# Mutating a nanobody against FhuF

The starting design is a 126-residue nanobody modelled against the siderophore-iron reductase FhuF from Pseudoalteromonas, where it lies across a surface of helices and loops.

Target sequence: MLPNLTPFFKQPYQAYARGVSLQSSHPTLDFAEFITSAHFVDHVTHFSRQQGVMRPRAQASVWHMHYTLSIFPSIIVSQSLLKISLPLQLHELSYEPKHMRILLPSQGSECLMDNTDSRYRGLLFDHLSPLHDCLQEQFGVKKRTLWSNCFYRLNDLFETIVQIVGPHPTLVTDRQILNHADNIAQLNNPLKFKTITCHDKNGHYQLRPECCLLHQREDGSYCHDCPKHKHHMHHVKARRHKTR

Starting nanobody: EVQLVESGGGVVQPGGSLRLSCAASGFTFRNYEDHWVRQAPGKGPEWVSSIIESGDITLYADSVKGRFTISRDNSKNTLYLQMNSLRPEDTALYYCARTDLNSPRGTLGGIPVDYSSQGTLVTVSS

In silico complex, binder last:
């Protein structure tokens, strides 16, 4: 856990902050070198095979879903609540394979510009984009699948952080801009998706833009919100959300 | 069908010990994080402990740290809570729960949960 996040990730929420720290008591690797190596392929493959996933594309997506869960809570709180720009460039990071942790060189510094672009450009373009390039090259997974995983994970965790710390204007603004802006830091926004809203007996929900391939886990089924779930194909064709 | 079935609840004197078990079936147990949550009479649900899929990271509420031990046996699809040095304040209905953090369905004691058990009663009284 980053030390300045301790006030936000008190019980029962401590587990959300475990994916980002300054130090580790376990073996670590240079992250930029690791993700281009055969050892990374072995790591992702081994992790995903423990979940019963045998196909390379799905192995990468399963690992990526867990990786984003591991690191995003700390990043959202640091950047949207504390307004700190975290040092997320891959070349500055160490990685602890055992617990899917990244080790930062520092807790970051105050953002000079108080806007979403300045807070999140590092995550999108210095961290996730080059990681996605490596995953696609090594596993054949589509970048659109990986960005869809990030879209789902960010939205889920923005809601979770609001539950942990209460509503905050910057959380709302950052989430809205990340979801809807055409550009972030003058680059095409990879998180801008068209979404389909469904509803069932429990209310409204959005389908994921792409299938995350988690249904390929041992005993796995399609996620409730998966666009490839047979149930949703019928719902999408039958009706849009209606006021009744 | 997903099932979580608890056992090991009962009545114990202060300072005593109990071991709760939670038998899982109908899903791949090793793919999920597990939790113990308790609800004392007239109170809301309170998170007690969590354990990751591999079992090598555990977390405890401050009220139980040093007295309770969570563990799991993935070969037996079973979650455990060893409760030592029990106090009257530990009297509660104890639930086991799982989390698929990739598709959560709700919360219990502030923890994202997609399935929980019906609970087993632990009573600590003299």
């Amino acid at each position: 856990m980053l030390p300045n996040l301790t006030p936000f990730f008190k019980q029962p929420y401590q587990a959300y902050a475990r994916g980002v720290s300054l130090q580790s008591s376990h073996p670590t690797l240079d992250f930029a070198e690791f993700i281009t190596s055969a050892h990374f392929v072995d790591h992702v493959t081994h992790f995903s095979r423990q979940q019963g996933v045998m196909r390379p594309r799905a192995q990468a997506s399963v690992w990526h879903m867990h990786y984003t869960l591991s690191i995003f809570p700390s990043i959202i709180v640091s950047q949207s609540l504390l307004k700190i720009s975290l040092p997320l460039q891959l070349h500055e990071l160490s990685y602890e394979p055992k617990h899917m942790r990244i080790l930062l060189p520092s807790q970051g510094s105050e953002c000079l510009m108080d806007n979403t672009d300045s807070r999140y450009r590092g995550l999108l373009f210095d961290h996730l984009s080059p990681l996605h390039d490596c995953l696609q090259e090594q596993f054949g997974v589509k970048k659109r699948t990986l960005w869809s995983n990030c879209f789902y994970r960010l939205n889920d965790l923005f809601e979770t952080i609001v539950q942990i710390v209460g509503p905050h204007p910057t959380l709302v603004t950052d989430r809205q801009i990340l979801n809807h802006a055409d550009n972030i830091a003058q680059l095409n926004n990879p998180l801008k998706f068209k979404t389909i809203t469904c509803h069932d007996k429990n209310g409204h929900y959005q389908l994921r833009p792409e299938c995350c391939l988690l249904h390929q886990r041992e005993d796995g089924s399609y996620c409730h919100d998966c666009p490839k779930h047979k149930h949703h194909m019928h719902h999408v064709k039958a009706r849009r959300h209606k006021t009744r | 069908e997903v099932q979580l079935v608890e056992s090991g609840g009962g009545v114990v004197q202060p300072g005593g010990s109990l071991r709760l078990s939670c038998a899982a079936s109908g899903f791949t147990f090793r793919n999920y994080e597990d939790h113990w949550v308790r609800q004392a009479p007239g109170k809301g649900p309170e998170w007690v402990s969590s354990i990751i899929e591999s079992g090598d990271i555990t977390l405890y509420a401050d009220s139980v740290k040093g007295r309770f031990t969570i563990s799991r046996d993935n070969s037996k699809n079973t979650l455990y809570l060893q409760m030592n040095s029990l106090r009257p304040e530990d009297t509660a209905l104890y639930y086991c729960a799982r989390t698929d953090l990739n598709s959560p369905r709700g919360t219990l004691g502030g923890i994202p949960v997609d399935y929980s058990s019906q609970g087993t009663l632990v009573t600590v009284s003299s």

Numbering runs sequentially along each chain, with no antibody scheme applied. In the binder's long third loop, Leu101 rests on target Leu69, and Asn102 on target Met65 and Leu214. Binder Glu33, Asp56 and Asp100 form salt bridges with target Arg18, Lys98 and Arg217, respectively.

None of these binders was made or assayed; all structures and binding effects are predictions. Each design mutates the working design, meaning the best so far.

## 1. N102D

Q: What does N102D do to the starting design?

A: Predicted binding is greatly reduced. Binder Asn102 lies against target Met65 and Leu214 and hydrogen-bonds to Arg153. The aspartate variant has no reliable pose, but burying a charge beside those nonpolar side chains is plausibly costly.

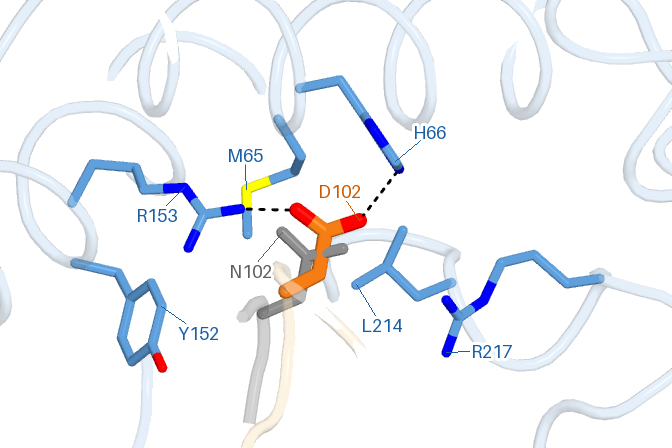
N102D near target Met65, Arg153 and Leu214, with the old side chain gray, the new one orange and target residues blue. Dashes in these pictures mark polar contacts in a single prediction; the discussion ignores those that don't recur across predictions.

## 2. S103T and I111V

Q: How do S103T and I111V fare together?

A: The pair underperforms badly in silico. Binder Ser103 grazes target Tyr152, Arg208 and His224, while binder Ile111 rests on target Pro12. Threonine adds a methyl group and valine is one carbon smaller, but without a dependable pose neither can be singled out.

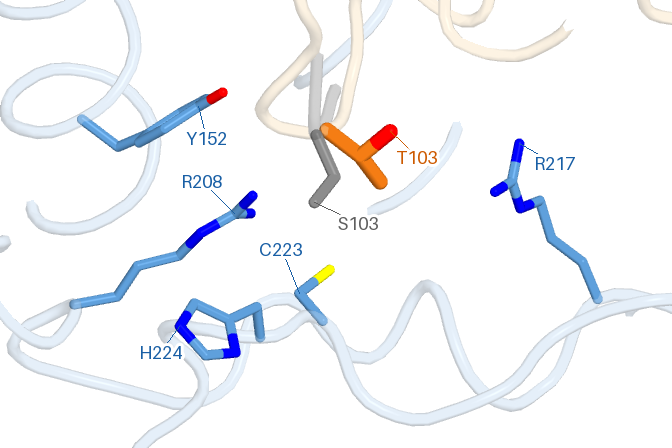
S103T with target Tyr152, Arg208 and His224.

## 3. G109E

Q: What follows from G109E?

A: The modelled interaction gets weaker. Binder Gly109 only brushes target Pro12, and the variant's placement is uncertain. The loop may need glycine's small size or backbone freedom.

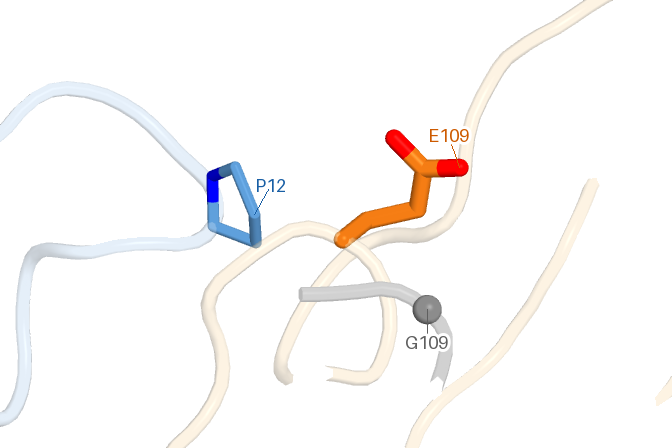
G109E beside target Pro12.

## 4. I52T and I57K

Q: What happens with I52T plus I57K?

A: This design is far inferior by the score. Binder Ile52 lightly contacts target Arg18, and binder Ile57 leans on target His99. No trustworthy pose emerges afterward. Lysine might be repelled by nearby target Arg101, though the smaller, polar Thr52 could also matter.

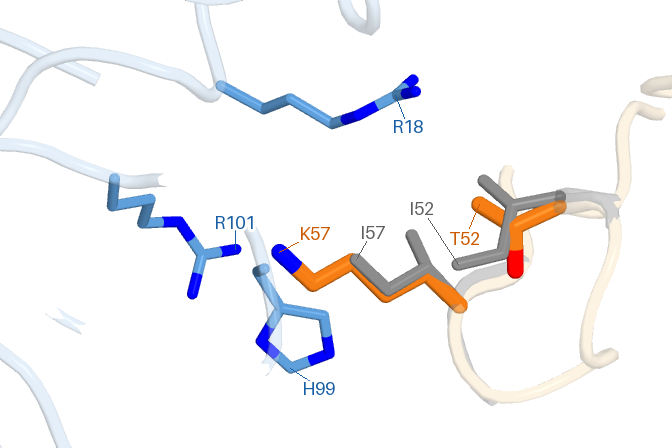
I57K and I52T laid onto the earlier pose, with target Arg18, His99 and Arg101.

## 5. E53R and G109K

Q: How does the binder respond to E53R with G109K?

A: Predicted binding falls sharply. Binder Glu53 and Gly109 make glancing contact with target His66 and Pro12, respectively, and the variant cannot be placed with confidence. Added positive charge may suit this arginine-rich site poorly, or losing the glycine may hurt.

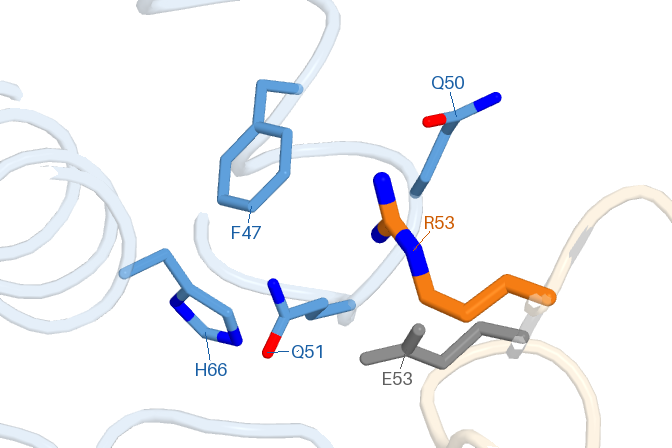
E53R with target Phe47, Gln50, Gln51 and His66.

## 6. S54T and I57E

Q: What comes of combining S54T and I57E?

A: Predicted binding is greatly improved, and this becomes the working design. Binder Glu57 keeps isoleucine's contact with target His99 and adds a salt bridge to Arg101, on a target strand. Binder position 54 makes no lasting contact before or after.

The gain comes despite the like charge of target Glu96 nearby, and despite losing binder Arg30's salt bridge to target Glu218. The new charge pair is the likeliest explanation, although neither mutation is tried alone.

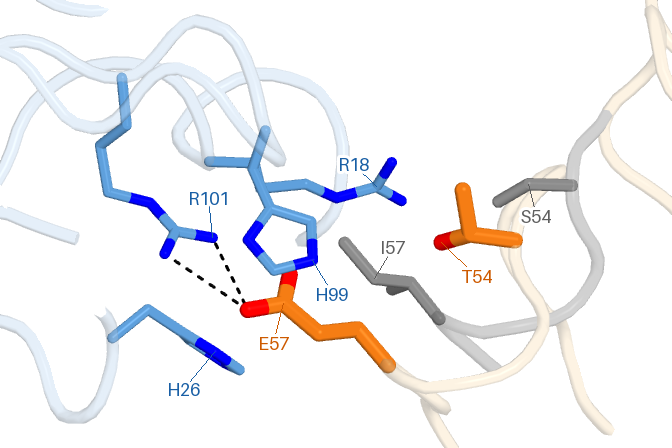
I57E and S54T with target Arg18, His26, His99 and Arg101.

## 7. L59T

Q: What is the effect of L59T?

A: It is predicted to weaken binding severely. Binder Leu59 covers Gln14 and Ala15 on a target helix. The shorter, more polar threonine probably cannot replace that packing, though its pose remains unresolved.

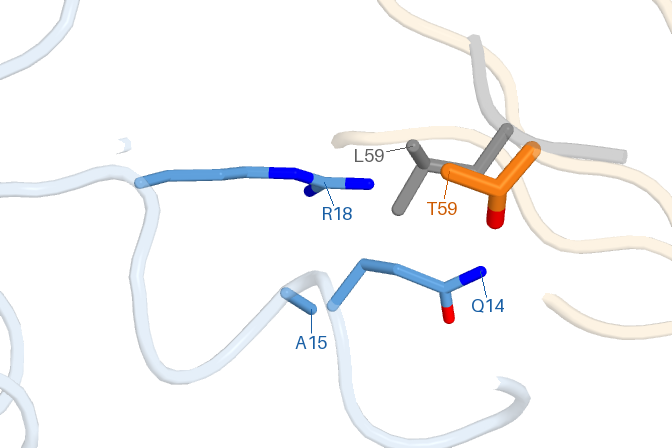
L59T with target Gln14, Ala15 and Arg18.

## 8. N31F and V113F

Q: How does a design with N31F and V113F compare?

A: It underperforms the working design in silico. Binder Asn31 contacts target Gln51 and hydrogen-bonds to the backbone of Gln50. Phenylalanine spreads over target Gln51, Gly52, Arg217 and Asp219 but cannot make that bond. The pose shifts, and binder Thr28 loses contacts with target Glu218 and Asp219. These losses may outweigh the new contacts; binder position 113 has no steady target partner but could act indirectly.

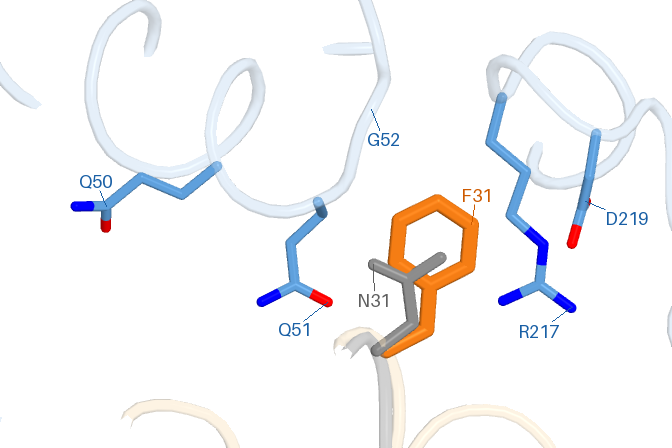
N31F with target Gln50, Gln51, Arg217 and Asp219, the old binder laid onto the new pose.

## 9. N31R and D56K

Q: What do N31R and D56K do together?

A: The modelled interaction gets much weaker. Binder Asn31 bonds to the target Gln50 backbone, while binder Asp56 pairs with target Lys98 and hydrogen-bonds to His99. The variant lacks a credible pose. Lysine at 56 would likely turn attraction into repulsion, but the arginine may contribute too.

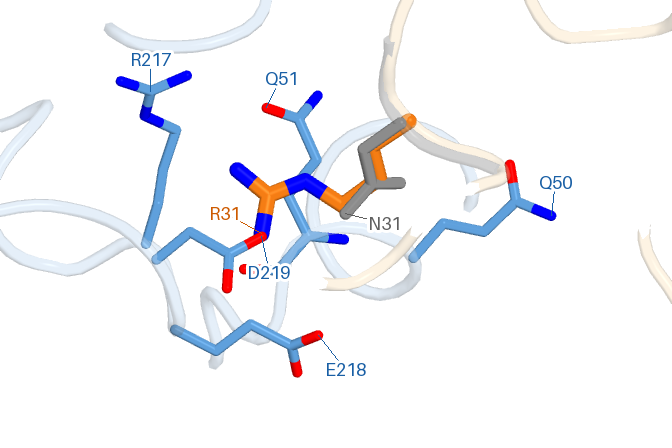
N31R laid onto the earlier pose, with target Gln50, Gln51 and Arg217.

## 10. N102I

Q: How does N102I fare?

A: It is predicted to strengthen binding greatly and joins S54T and I57E in the working design. Binder Asn102 touches target Met65 and Leu214 and hydrogen-bonds to Arg153. Isoleucine nestles among target Phe47, Gln51, Val62, Leu214 and Arg217, with a backbone hydrogen bond to Arg153.

Nearby, binder Leu101 gains a backbone hydrogen bond to target His66, and binder Pro104 replaces it against target Leu69. The pocket appears to prefer a hydrophobic side chain, which also fits the aspartate result.

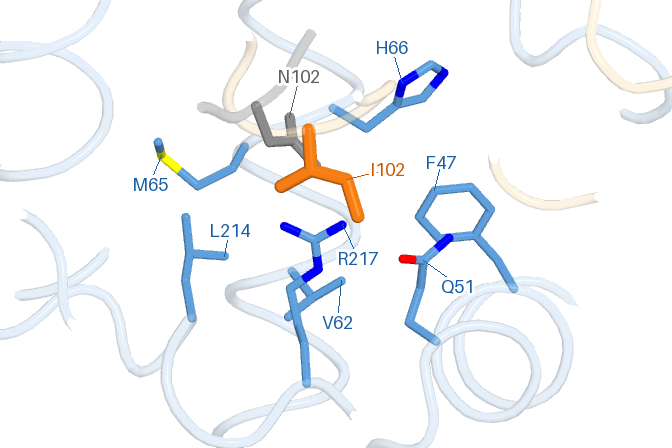
N102I among target Phe47, Gln51, Val62, Leu214 and Arg217.

## 11. E33M and P104V

Q: What results from E33M with P104V?

A: Predicted binding is strongly reduced. Binder Met33 touches target Ala15 but gives up glutamate's salt bridge to Arg18, and binder Val104 loses proline's hold on target Leu69. Either loss could explain the drop.

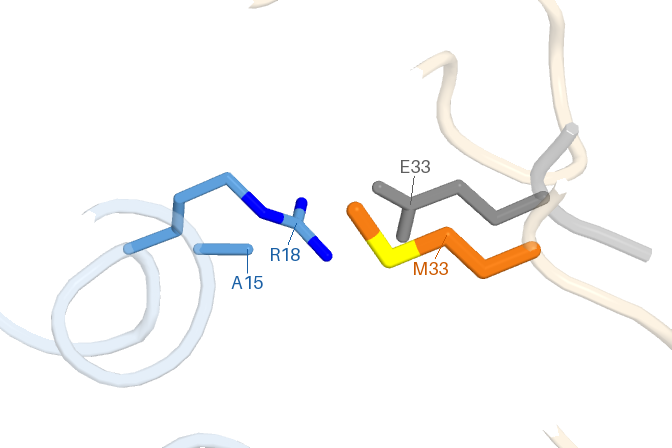
E33M with target Ala15 and Arg18.

## 12. G106R

Q: What does G106R do?

A: The design is inferior by the score. Neither glycine nor arginine here contacts the target consistently, so the contacts do not explain the result.

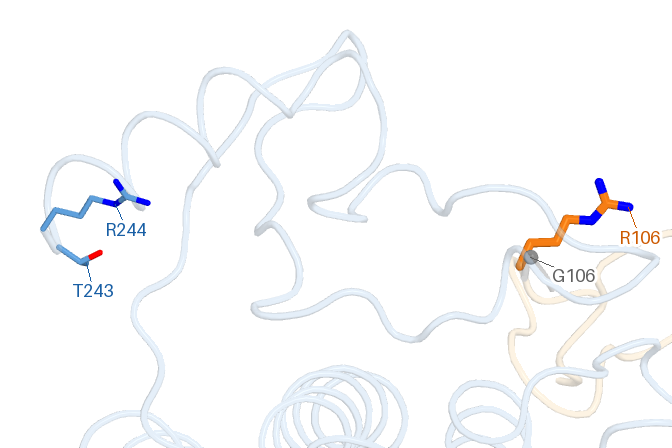
G106R with target Thr243 and Arg244.

## 13. N31F and S103T

Q: What happens when N31F is paired with S103T?

A: In silico, the pair underperforms by a wide margin. Binder Phe31 again trades the hydrogen bond to target Gln50 for broader packing, while binder Thr103 meets target Cys223 in place of serine's faint contacts. The pose shifts, and binder Asp56 loses its links to target Lys98 and His99. Local gains may thus cost contacts elsewhere.

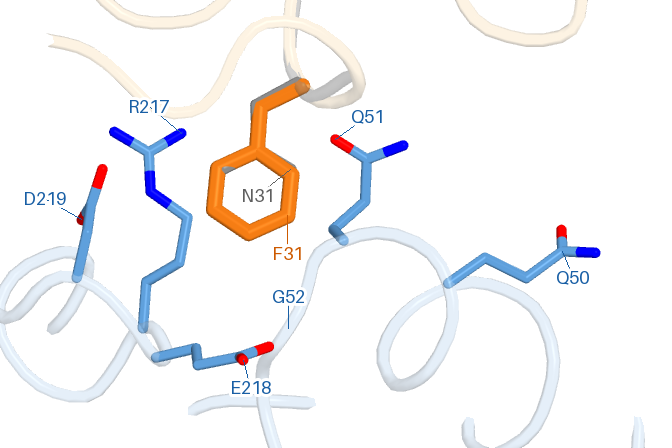
N31F with target Gln50, Gln51, Gly52 and Arg217, the old binder laid onto the new pose.

## 14. L59K and G110V

Q: How do L59K and G110V affect the design?

A: They are predicted to weaken binding substantially. Binder Leu59 sits on target Gln14 and Ala15, and binder Gly110 skims target Pro12 and Tyr13. No convincing pose is found for the variant. Losing leucine's packing could be responsible, as with L59T, or valine could crowd the loop.

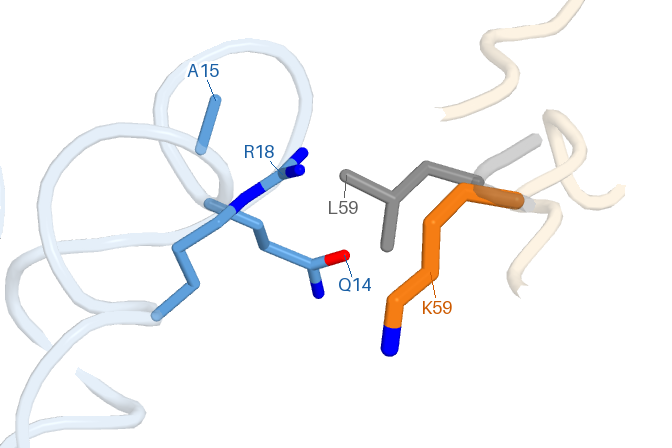
L59K with target Gln14, Ala15 and Arg18.

## 15. N31K

Q: What is the outcome of N31K?

A: Predicted binding is reduced. Binder Lys31 stays against target Gln51 and gains a salt bridge to Asp219, but loses the backbone bond to Gln50 and approaches positively charged Arg217. The new bridge apparently does not cover those costs.

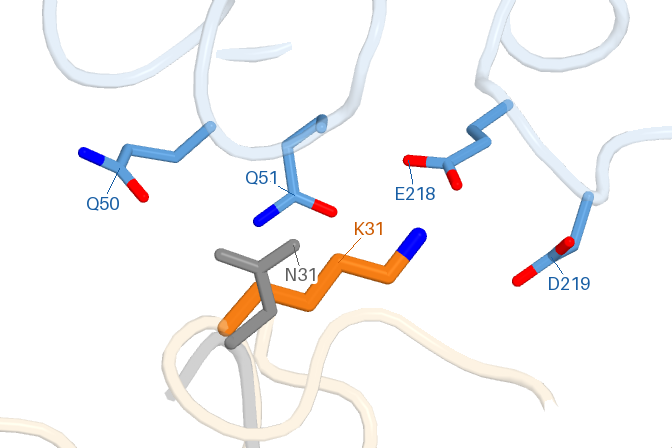
N31K with target Gln50, Gln51, Glu218 and Asp219.

## 16. F27G and G109L

Q: What follows from F27G plus G109L?

A: The modelled interaction becomes far weaker. Binder Gly27 loses phenylalanine's slight contact with target Asp219. Binder Leu109 only grazes target Pro12, as glycine does, along with Tyr13. Binder Gly110 gains a backbone hydrogen bond to target Tyr16, while binder Leu59 leaves target Ala15. These small changes hardly explain the drop; altered loop shapes might.

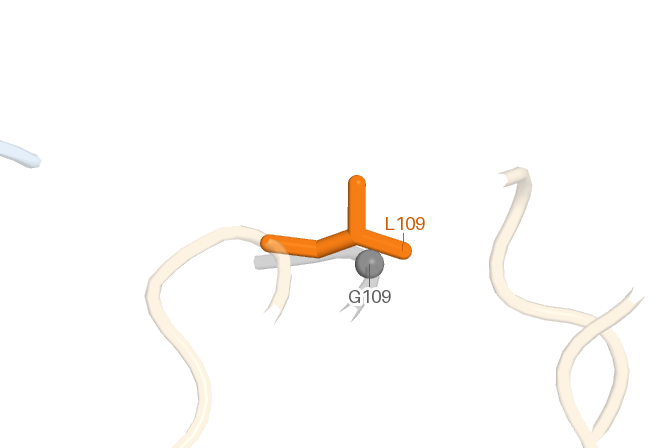
G109L, with no target residue close enough to be drawn.

## What the target wants

The best design is design 10, carrying S54T, I57E and N102I. It far outperforms the start in silico, and its interface is predicted with confidence.

Final sequence: EVQLVESGGGVVQPGGSLRLSCAASGFTFRNYEDHWVRQAPGKGPEWVSSIIETGDETLYADSVKGRFTISRDNSKNTLYLQMNSLRPEDTALYYCARTDLISPRGTLGGIPVDYSSQGTLVTVSS

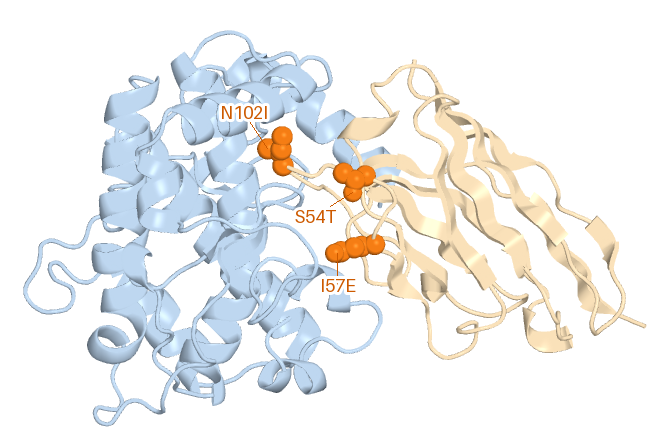
The whole final complex, target pale blue and binder pale orange, with the side chains that differ from the start as orange spheres.

The predictions favor hydrophobic isoleucine at binder position 102, facing target Phe47, Val62 and Leu214, and leucine at 59, over target Gln14 and Ala15. The favored interface has acidic side chains at binder positions 33, 56, 57 and 100, paired with target Arg18, Lys98, Arg101 and Arg217, although no design isolates any one pair. It also retains binder Asn31 for its hydrogen bond to the target backbone, Pro104 against target Leu69, and Gly106 and Gly109 in the long loop.

The predictions argue against negative charge at binder position 102, bulky replacements at 31, and added lysines or arginines around this already basic site.